# A nanobody on the N-terminal helix and loops of an oxidoreductase-like domain

## How the starting nanobody sits

The target is an oxidoreductase-like domain-containing protein from Burkholderiales, and the sequence shown may be one domain of it.

Target sequence: MISDDALQQWTPTERREAQALVRAVLDRARTLGVALSDPPPEPTNCCDSDCIGCVWEAYCGEVAYWRDESILRWTD

The binder is a nanobody, a single antibody domain that reads its target mainly through three loops, CDR1, CDR2 and CDR3. Residues are numbered sequentially along each chain.

Starting nanobody: EVQLVESGGGVVQPGGSLRLSCVASRIPVSYDDMAWYRQTPGNQRDWLATILSDGFPPYADSVKGRFTVSRDNAKNTVYLQMNSLRPEDTALYYCRDDDYEYWGQGTLVTVSS

Folding the sequences together gives this model.
């Protein structure tokens, strides 16, 4: 099970990292019996390519924020 | 007795590279989340990297792109490849098994001219 340090400090920078972080947060909440808000939806419109400033960069930021919010629900 | 033993520390020049090893005894670590931390005197241990049980390795911002964590399950060993070392990387480096919450004793890395 991922440590709290890694879960808190992971900064996703690409699609696969963001997806893995969402899964890790949901798995931790399930283990703890804590209800969370829905994770950010994955974008559906850009990025079969390496677009700088693409929706995936924004998505990674949204996932990091959602991760921070979720952790507060079980560490407070 | 369960032990994690780090090795591979030493003295290197800035820009140099080192490969640290963490060998586990008495427990299989092949399915555990394993992590590397470092500590400077008077400070708490800083998380650096984790290799998750599925092999995916999150990194702290301070080392991303320079450090690589990997696992060799046949040897029950986790590695930290450290490249482009800087003087601020000087620290005692620890391996941790996040599932059993065991720490190693640490291996010293010194980066200086």

All structures here are computed, and every effect on binding comes from a structure prediction model, not from a laboratory test.

The nanobody covers the target's first residues, M1 to S3, the helical residues D5, A6, Q9, R16, E17 and A20, and the loop containing W10, T11 and T13. In CDR1, the side chain of binder D33 hydrogen-bonds to the backbone of target M1 and I2. CDR2 lies over the middle: L52 packs against I2 and W10, F56 against W10, E17 and A20, and P58 against W10, while D54 forms a salt bridge with R23. In CDR3, D99 hydrogen-bonds to the backbone of M1. Framework residues contribute too. Y37 bonds to D5, W47 rests on D5, A6 and Q9, D61 bonds to T11, and K64 pairs with E17 and bonds to T13.

## CDR2 and CDR3 over I2, S3 and A6

The first variant carries L52G, which replaces the CDR2 leucine lying against target I2 and W10. By the model, it is less likely to bind than the starting design. The glycine has no dependable predicted placement, so its contacts cannot be read. A likely reason is the loss of a hydrophobic side chain beside two hydrophobic target residues.

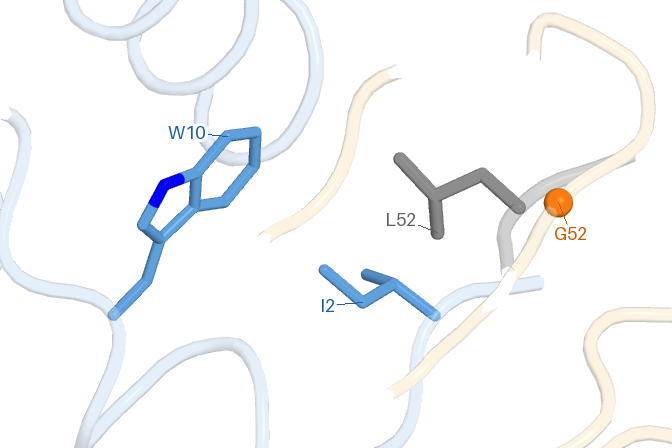
L52G laid onto the earlier design's pose, with the old side chain in gray, the new residue in orange and target residues I2 and W10 in blue. Here and below, any dashes link polar atoms that lie close in one sampled model; some don't hold up in repeat predictions, and the text doesn't count them.

The next variant, R96S, is in CDR3, where the arginine only grazes target S3. Predicted binding is weaker, and the starting design remains the best design so far. The serine's position is not predicted with confidence. The edit removes both length and a positive charge, but so light a contact does not explain the result.

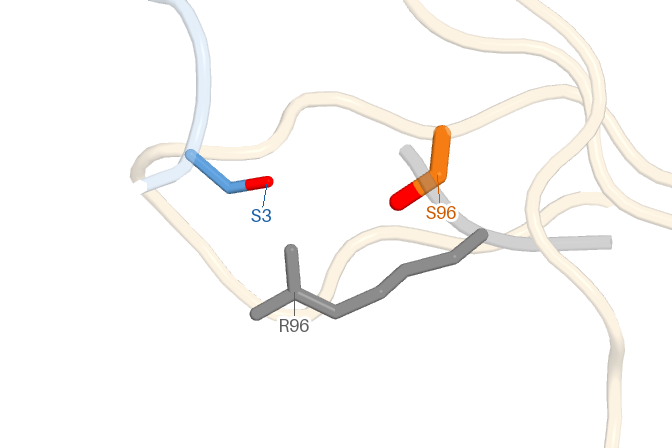
R96S in CDR3, near target residue S3.

L52R returns to the leucine over I2 and W10, this time with a long, charged replacement. The modelled interaction is about as strong as before, so the edit is not carried forward. R52 still packs against I2 but no longer against W10, and neighboring F56 also loses W10. The arginine's long side chain probably makes up for part of the lost leucine contact, which glycine cannot do.

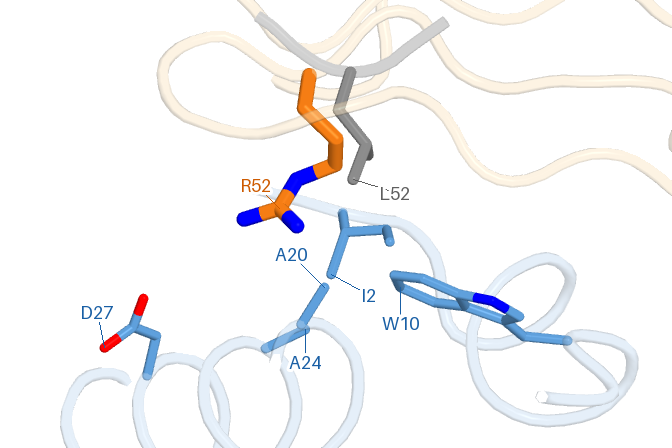
L52R in CDR2, with nearby target residues including I2 and W10.

D54T changes the CDR2 aspartate that forms a salt bridge with target R23. Predicted affinity is essentially unchanged, and D54 stays in the best design so far. T54 makes no lasting contact with the target. The salt bridge therefore seems to add little in this setting, perhaps because the charge pair is exposed to water.

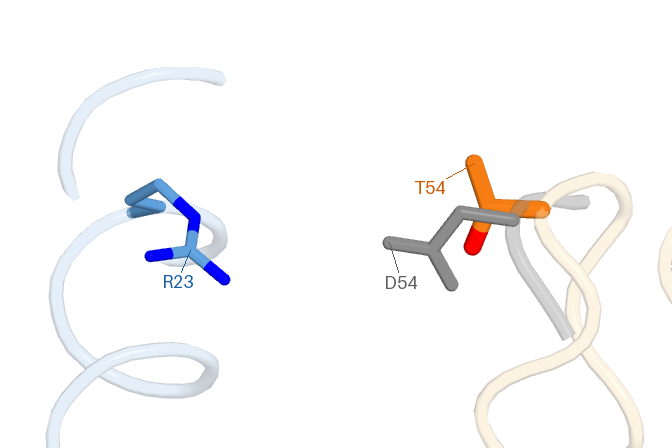
D54T in CDR2, near target residue R23.

T50Y puts a large aromatic residue where a small threonine lightly touches target A6. This variant is less likely to bind, by the model, and is set aside. Y50 has no reliable predicted placement. Its bulk is the likeliest problem, since threonine takes up far less room.

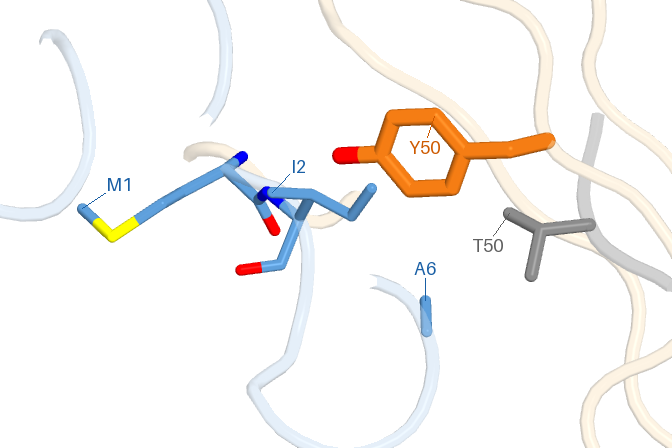
T50Y in CDR2, near target residues M1, I2 and A6.

## CDR1 beside M1 and I2

D32H swaps an acidic CDR1 residue that has no steady contact with the target for histidine. Predicted binding does not shift noticeably, so the best design so far keeps D32. H32 makes no steady contact either, which fits the neutral result.

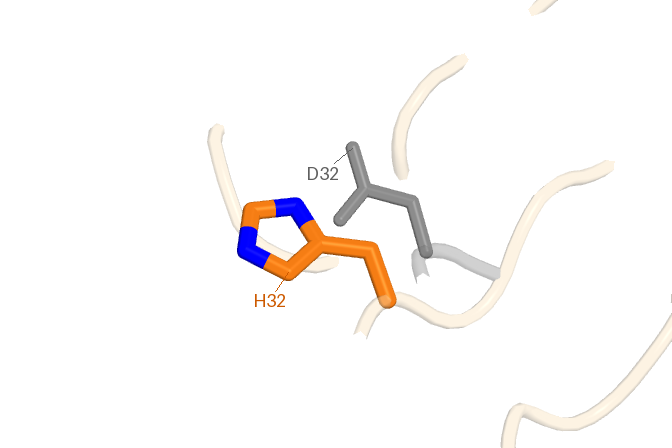
D32H in CDR1, with no target residue close enough to be drawn.

D33N affects the neighboring residue, whose side chain hydrogen-bonds to the backbone of M1 and I2 and also packs against M1. The modelled interaction holds level, and D33 is retained. N33 keeps the bond to the M1 backbone but not the one to I2. Elsewhere, binder D61 now packs against T11 and K64 against T13. Asparagine is about the same size as aspartate and still polar, which may be why the loss of charge is tolerated.

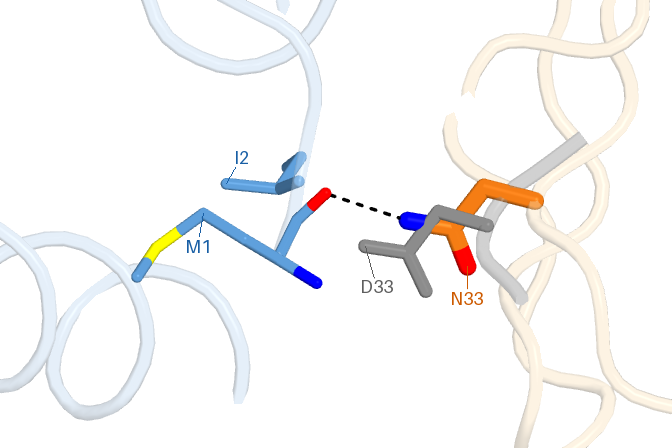
D33N in CDR1, near target residues M1 and I2.

## CDR2 against W10 and E17

F56V trims the CDR2 phenylalanine that packs against W10, E17 and A20. Predicted binding is stronger, and V56 is carried forward in the new best design so far. The valine packs against R16 and E17. Around it, W47 reaches W10, the backbone of Y59 pairs with that of T11, and the backbone of D61 also bonds to T11. In exchange, D33 no longer packs against M1 or bonds to I2, and D99 loses its bond to M1. The smaller side chain may let the neighboring residues sit better, though the mixture of gains and losses does not prove it.

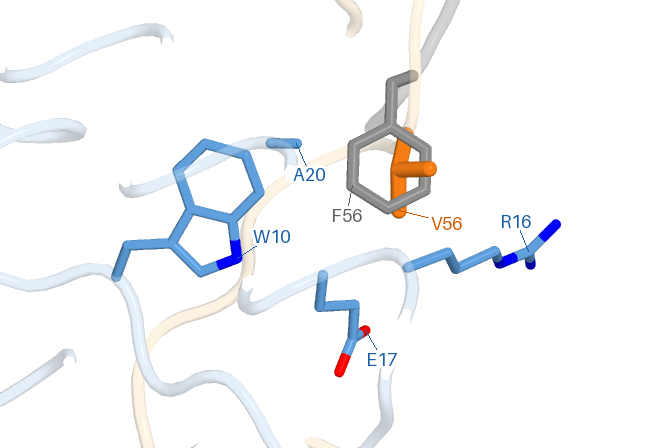
F56V in CDR2, near target residues W10, R16, E17 and A20.

## All three loops, from M1 to T11

The next variant combines D33N, Y59K and D98L. In the best design so far, D33 lightly touches M1 and I2, Y59 pairs with T11 through its backbone, and D98 grazes S3. With all three edits, the variant is far less likely to bind, by the model, and none is kept. No confident placement emerges for any of the new residues. D33N was neutral by itself in the starting design, so the other two edits or the combination are more likely to blame, but nothing here separates them.

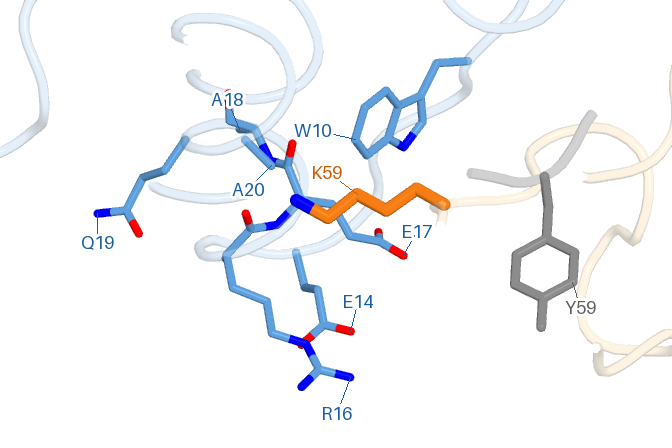
Y59K laid onto the earlier design's pose, near target residues including W10, E14 and E17.

D33Y puts a bulky aromatic residue at the CDR1 position that lightly touches M1 and I2. Predicted affinity decreases sharply, and D33 stays. The model gives Y33 no trustworthy position. Size is a plausible cause, because asparagine, close in size to aspartate, was tolerated here when it was the only edit.

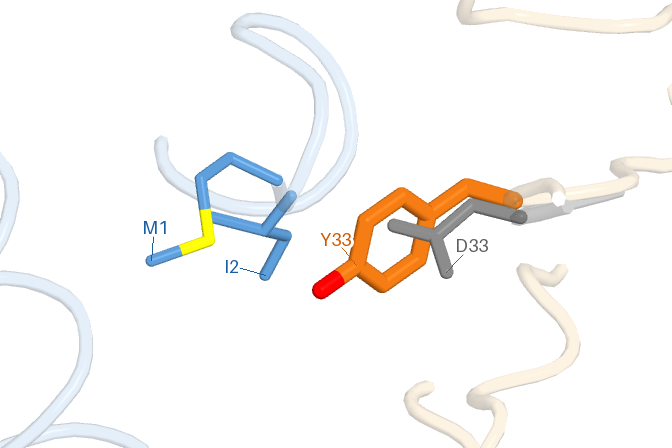
D33Y laid onto the earlier design's pose, near target residues M1 and I2.

L52D places an acid at the CDR2 leucine, which no longer has a steady contact in the best design so far. The modelled interaction becomes much weaker, and L52 is kept. The position of D52 cannot be predicted with confidence. A short, charged side chain probably suits the surroundings of I2 poorly, whereas the longer arginine could still pack there.

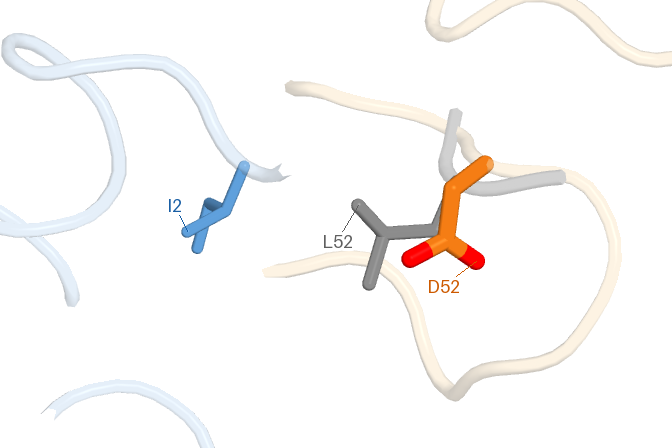
L52D laid onto the earlier design's pose, near target residue I2.

Y59V removes the aromatic ring and hydroxyl from the CDR2 residue whose backbone pairs with T11. Predicted binding stays about level, so Y59 remains. V59 only brushes W10, and both its own backbone bond and that of D61 to T11 disappear, while P58 gains packing against A6. That gain may offset some of the loss.

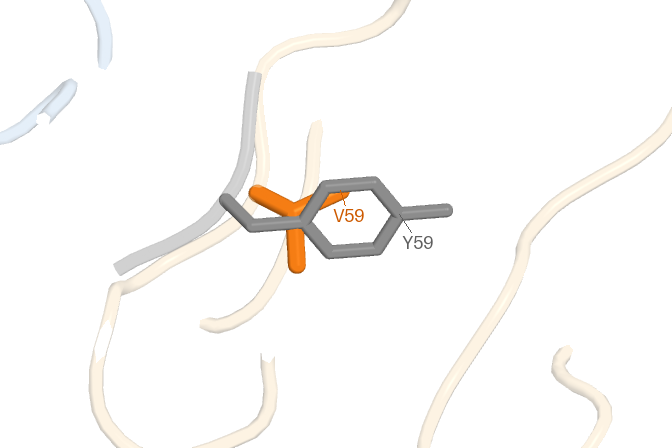
Y59V in CDR2, with no target residue close enough to be drawn.

P57V alters a CDR2 proline that has no steady contact with the target. The variant is more likely to bind, by the model, and V57 joins V56 in the new best design so far. V57 itself merely grazes E17. The larger changes are elsewhere: D33 again packs against M1 and bonds to the I2 backbone, and Y37 bonds to S3, while W47 loses W10 and the backbone bonds of Y59 and D61 to T11 are gone. The new side chain's own contact is too small to explain the improvement.

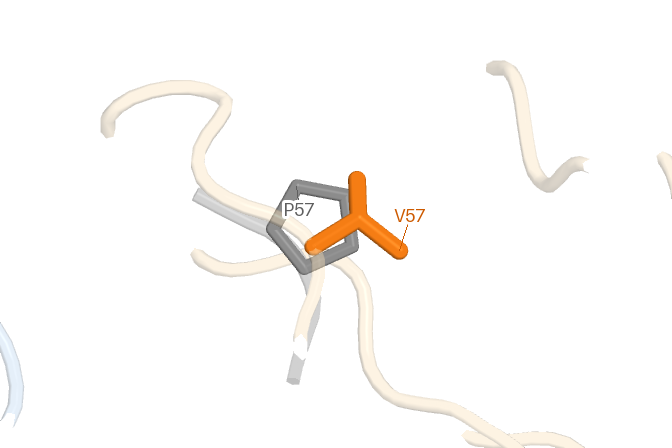
P57V in CDR2, with no target residue close enough to be drawn.

## CDR1 and CDR2 around R16 and W10

The next variant joins D32H, D54S and P58A. In the best design so far, D32 has no steady contact, D54 forms its salt bridge with R23, and P58 packs against W10. Predicted affinity increases by a large margin, and all three edits are carried forward. H32 still touches nothing steadily. S54 gives up the salt bridge, but its backbone bonds to R16, and A58 continues to pack against W10. D33 also packs against I2, and the side chain of D98 bonds to the S3 backbone, while V56 loses A20. The added polar contacts at R16 and S3 probably help, but the credit cannot be divided among the edits.

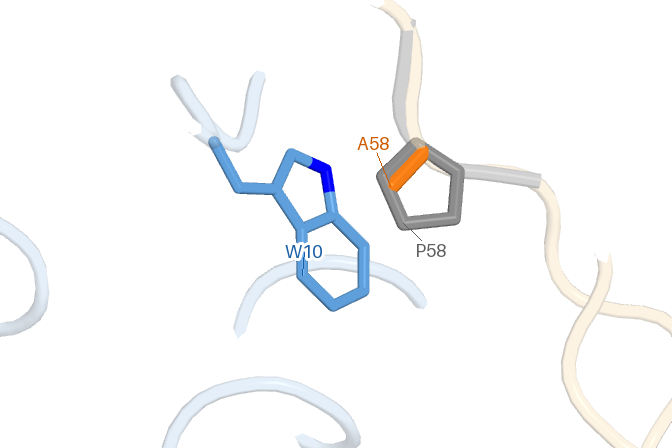
P58A in CDR2, near target residue W10.

The following variant, S54D, V56F and A58P, puts the starting residues back at three CDR2 positions while H32 and V57 remain. At this point the backbone of S54 bonds to R16, V56 packs against W10, R16 and E17, and A58 packs against W10. Predicted binding is far weaker, so S54, V56 and A58 stay. D54 finds no steady partner. F56 keeps its predecessor's contacts and adds A20, and P58 still meets W10. Farther away, D33 loses its packing on I2, and Y37 and D98 lose their bonds to S3. Losing these polar contacts may outweigh the extra packing of F56, though no single edit can be blamed.

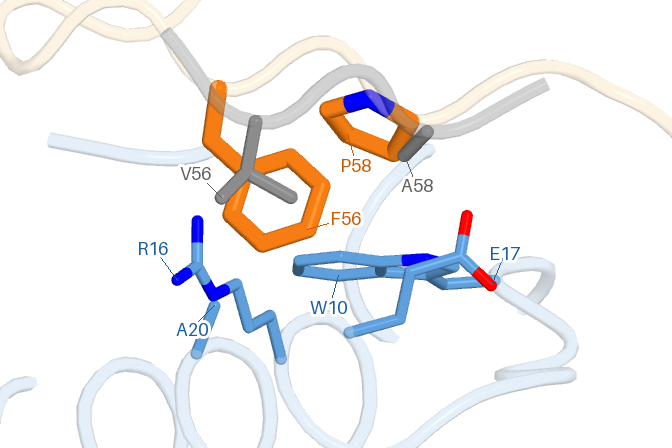
V56F and A58P in CDR2, near target residues W10, R16, E17 and A20.

## CDR3 at M1

D99K reverses the charge of the CDR3 residue whose side chain bonds to the backbone of M1. The modelled interaction gets weaker, and D99 is retained. K99 has no steady contact with the target, so the lost hydrogen bond is the likely reason.

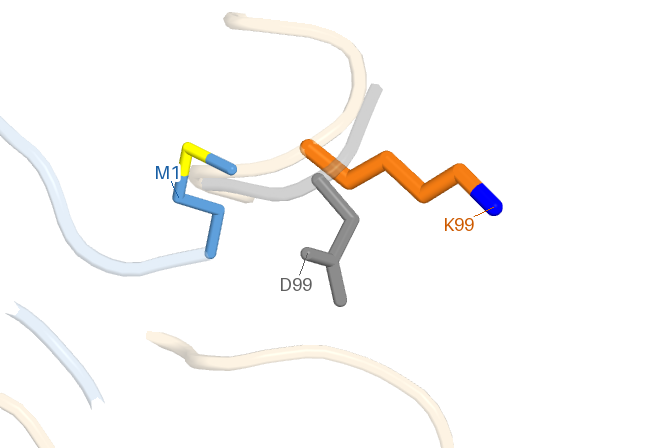
D99K in CDR3, near target residue M1.

The overall best design therefore carries D32H, D54S, F56V, P57V and P58A, and its predicted binding is far stronger than that of the starting nanobody.

Final nanobody: EVQLVESGGGVVQPGGSLRLSCVASRIPVSYHDMAWYRQTPGNQRDWLATILSSGVVAYADSVKGRFTVSRDNAKNTVYLQMNSLRPEDTALYYCRDDDYEYWGQGTLVTVSS

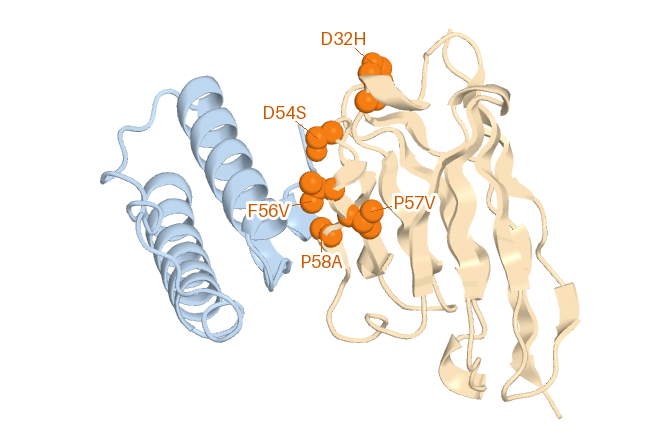
The whole final complex, with the target in pale blue, the binder in pale orange and the side chains that differ from the start shown as orange spheres.

## What this target wants from a binder

The predictions favor a compact, polar CDR1 residue at position 33, facing the backbone of M1 and I2. Aspartate serves well and asparagine alone is tolerated, but tyrosine is strongly disfavored. In CDR3, an acid at 99 is preferred to lysine. D98 bonds to S3 in the final model, but its importance is less certain because it was changed only alongside other residues.

In CDR2, position 52 calls for a side chain that can pack against I2. Leucine suits it and arginine can substitute, while glycine and aspartate are poor choices. Position 50 should stay small. Valine is favored over phenylalanine at 56 and over proline at 57. Serine at 54 and alanine at 58 belong to the best combination, but their separate effects are unknown. The salt bridge from D54 to R23 appears dispensable.

The framework residues Y37, W47, D61 and K64 were never changed. Their contacts with D5, W10, T11, T13 and E17 are good reasons to preserve them, including the positive charge of K64 opposite E17, but their importance is inferred from the modelled contacts alone.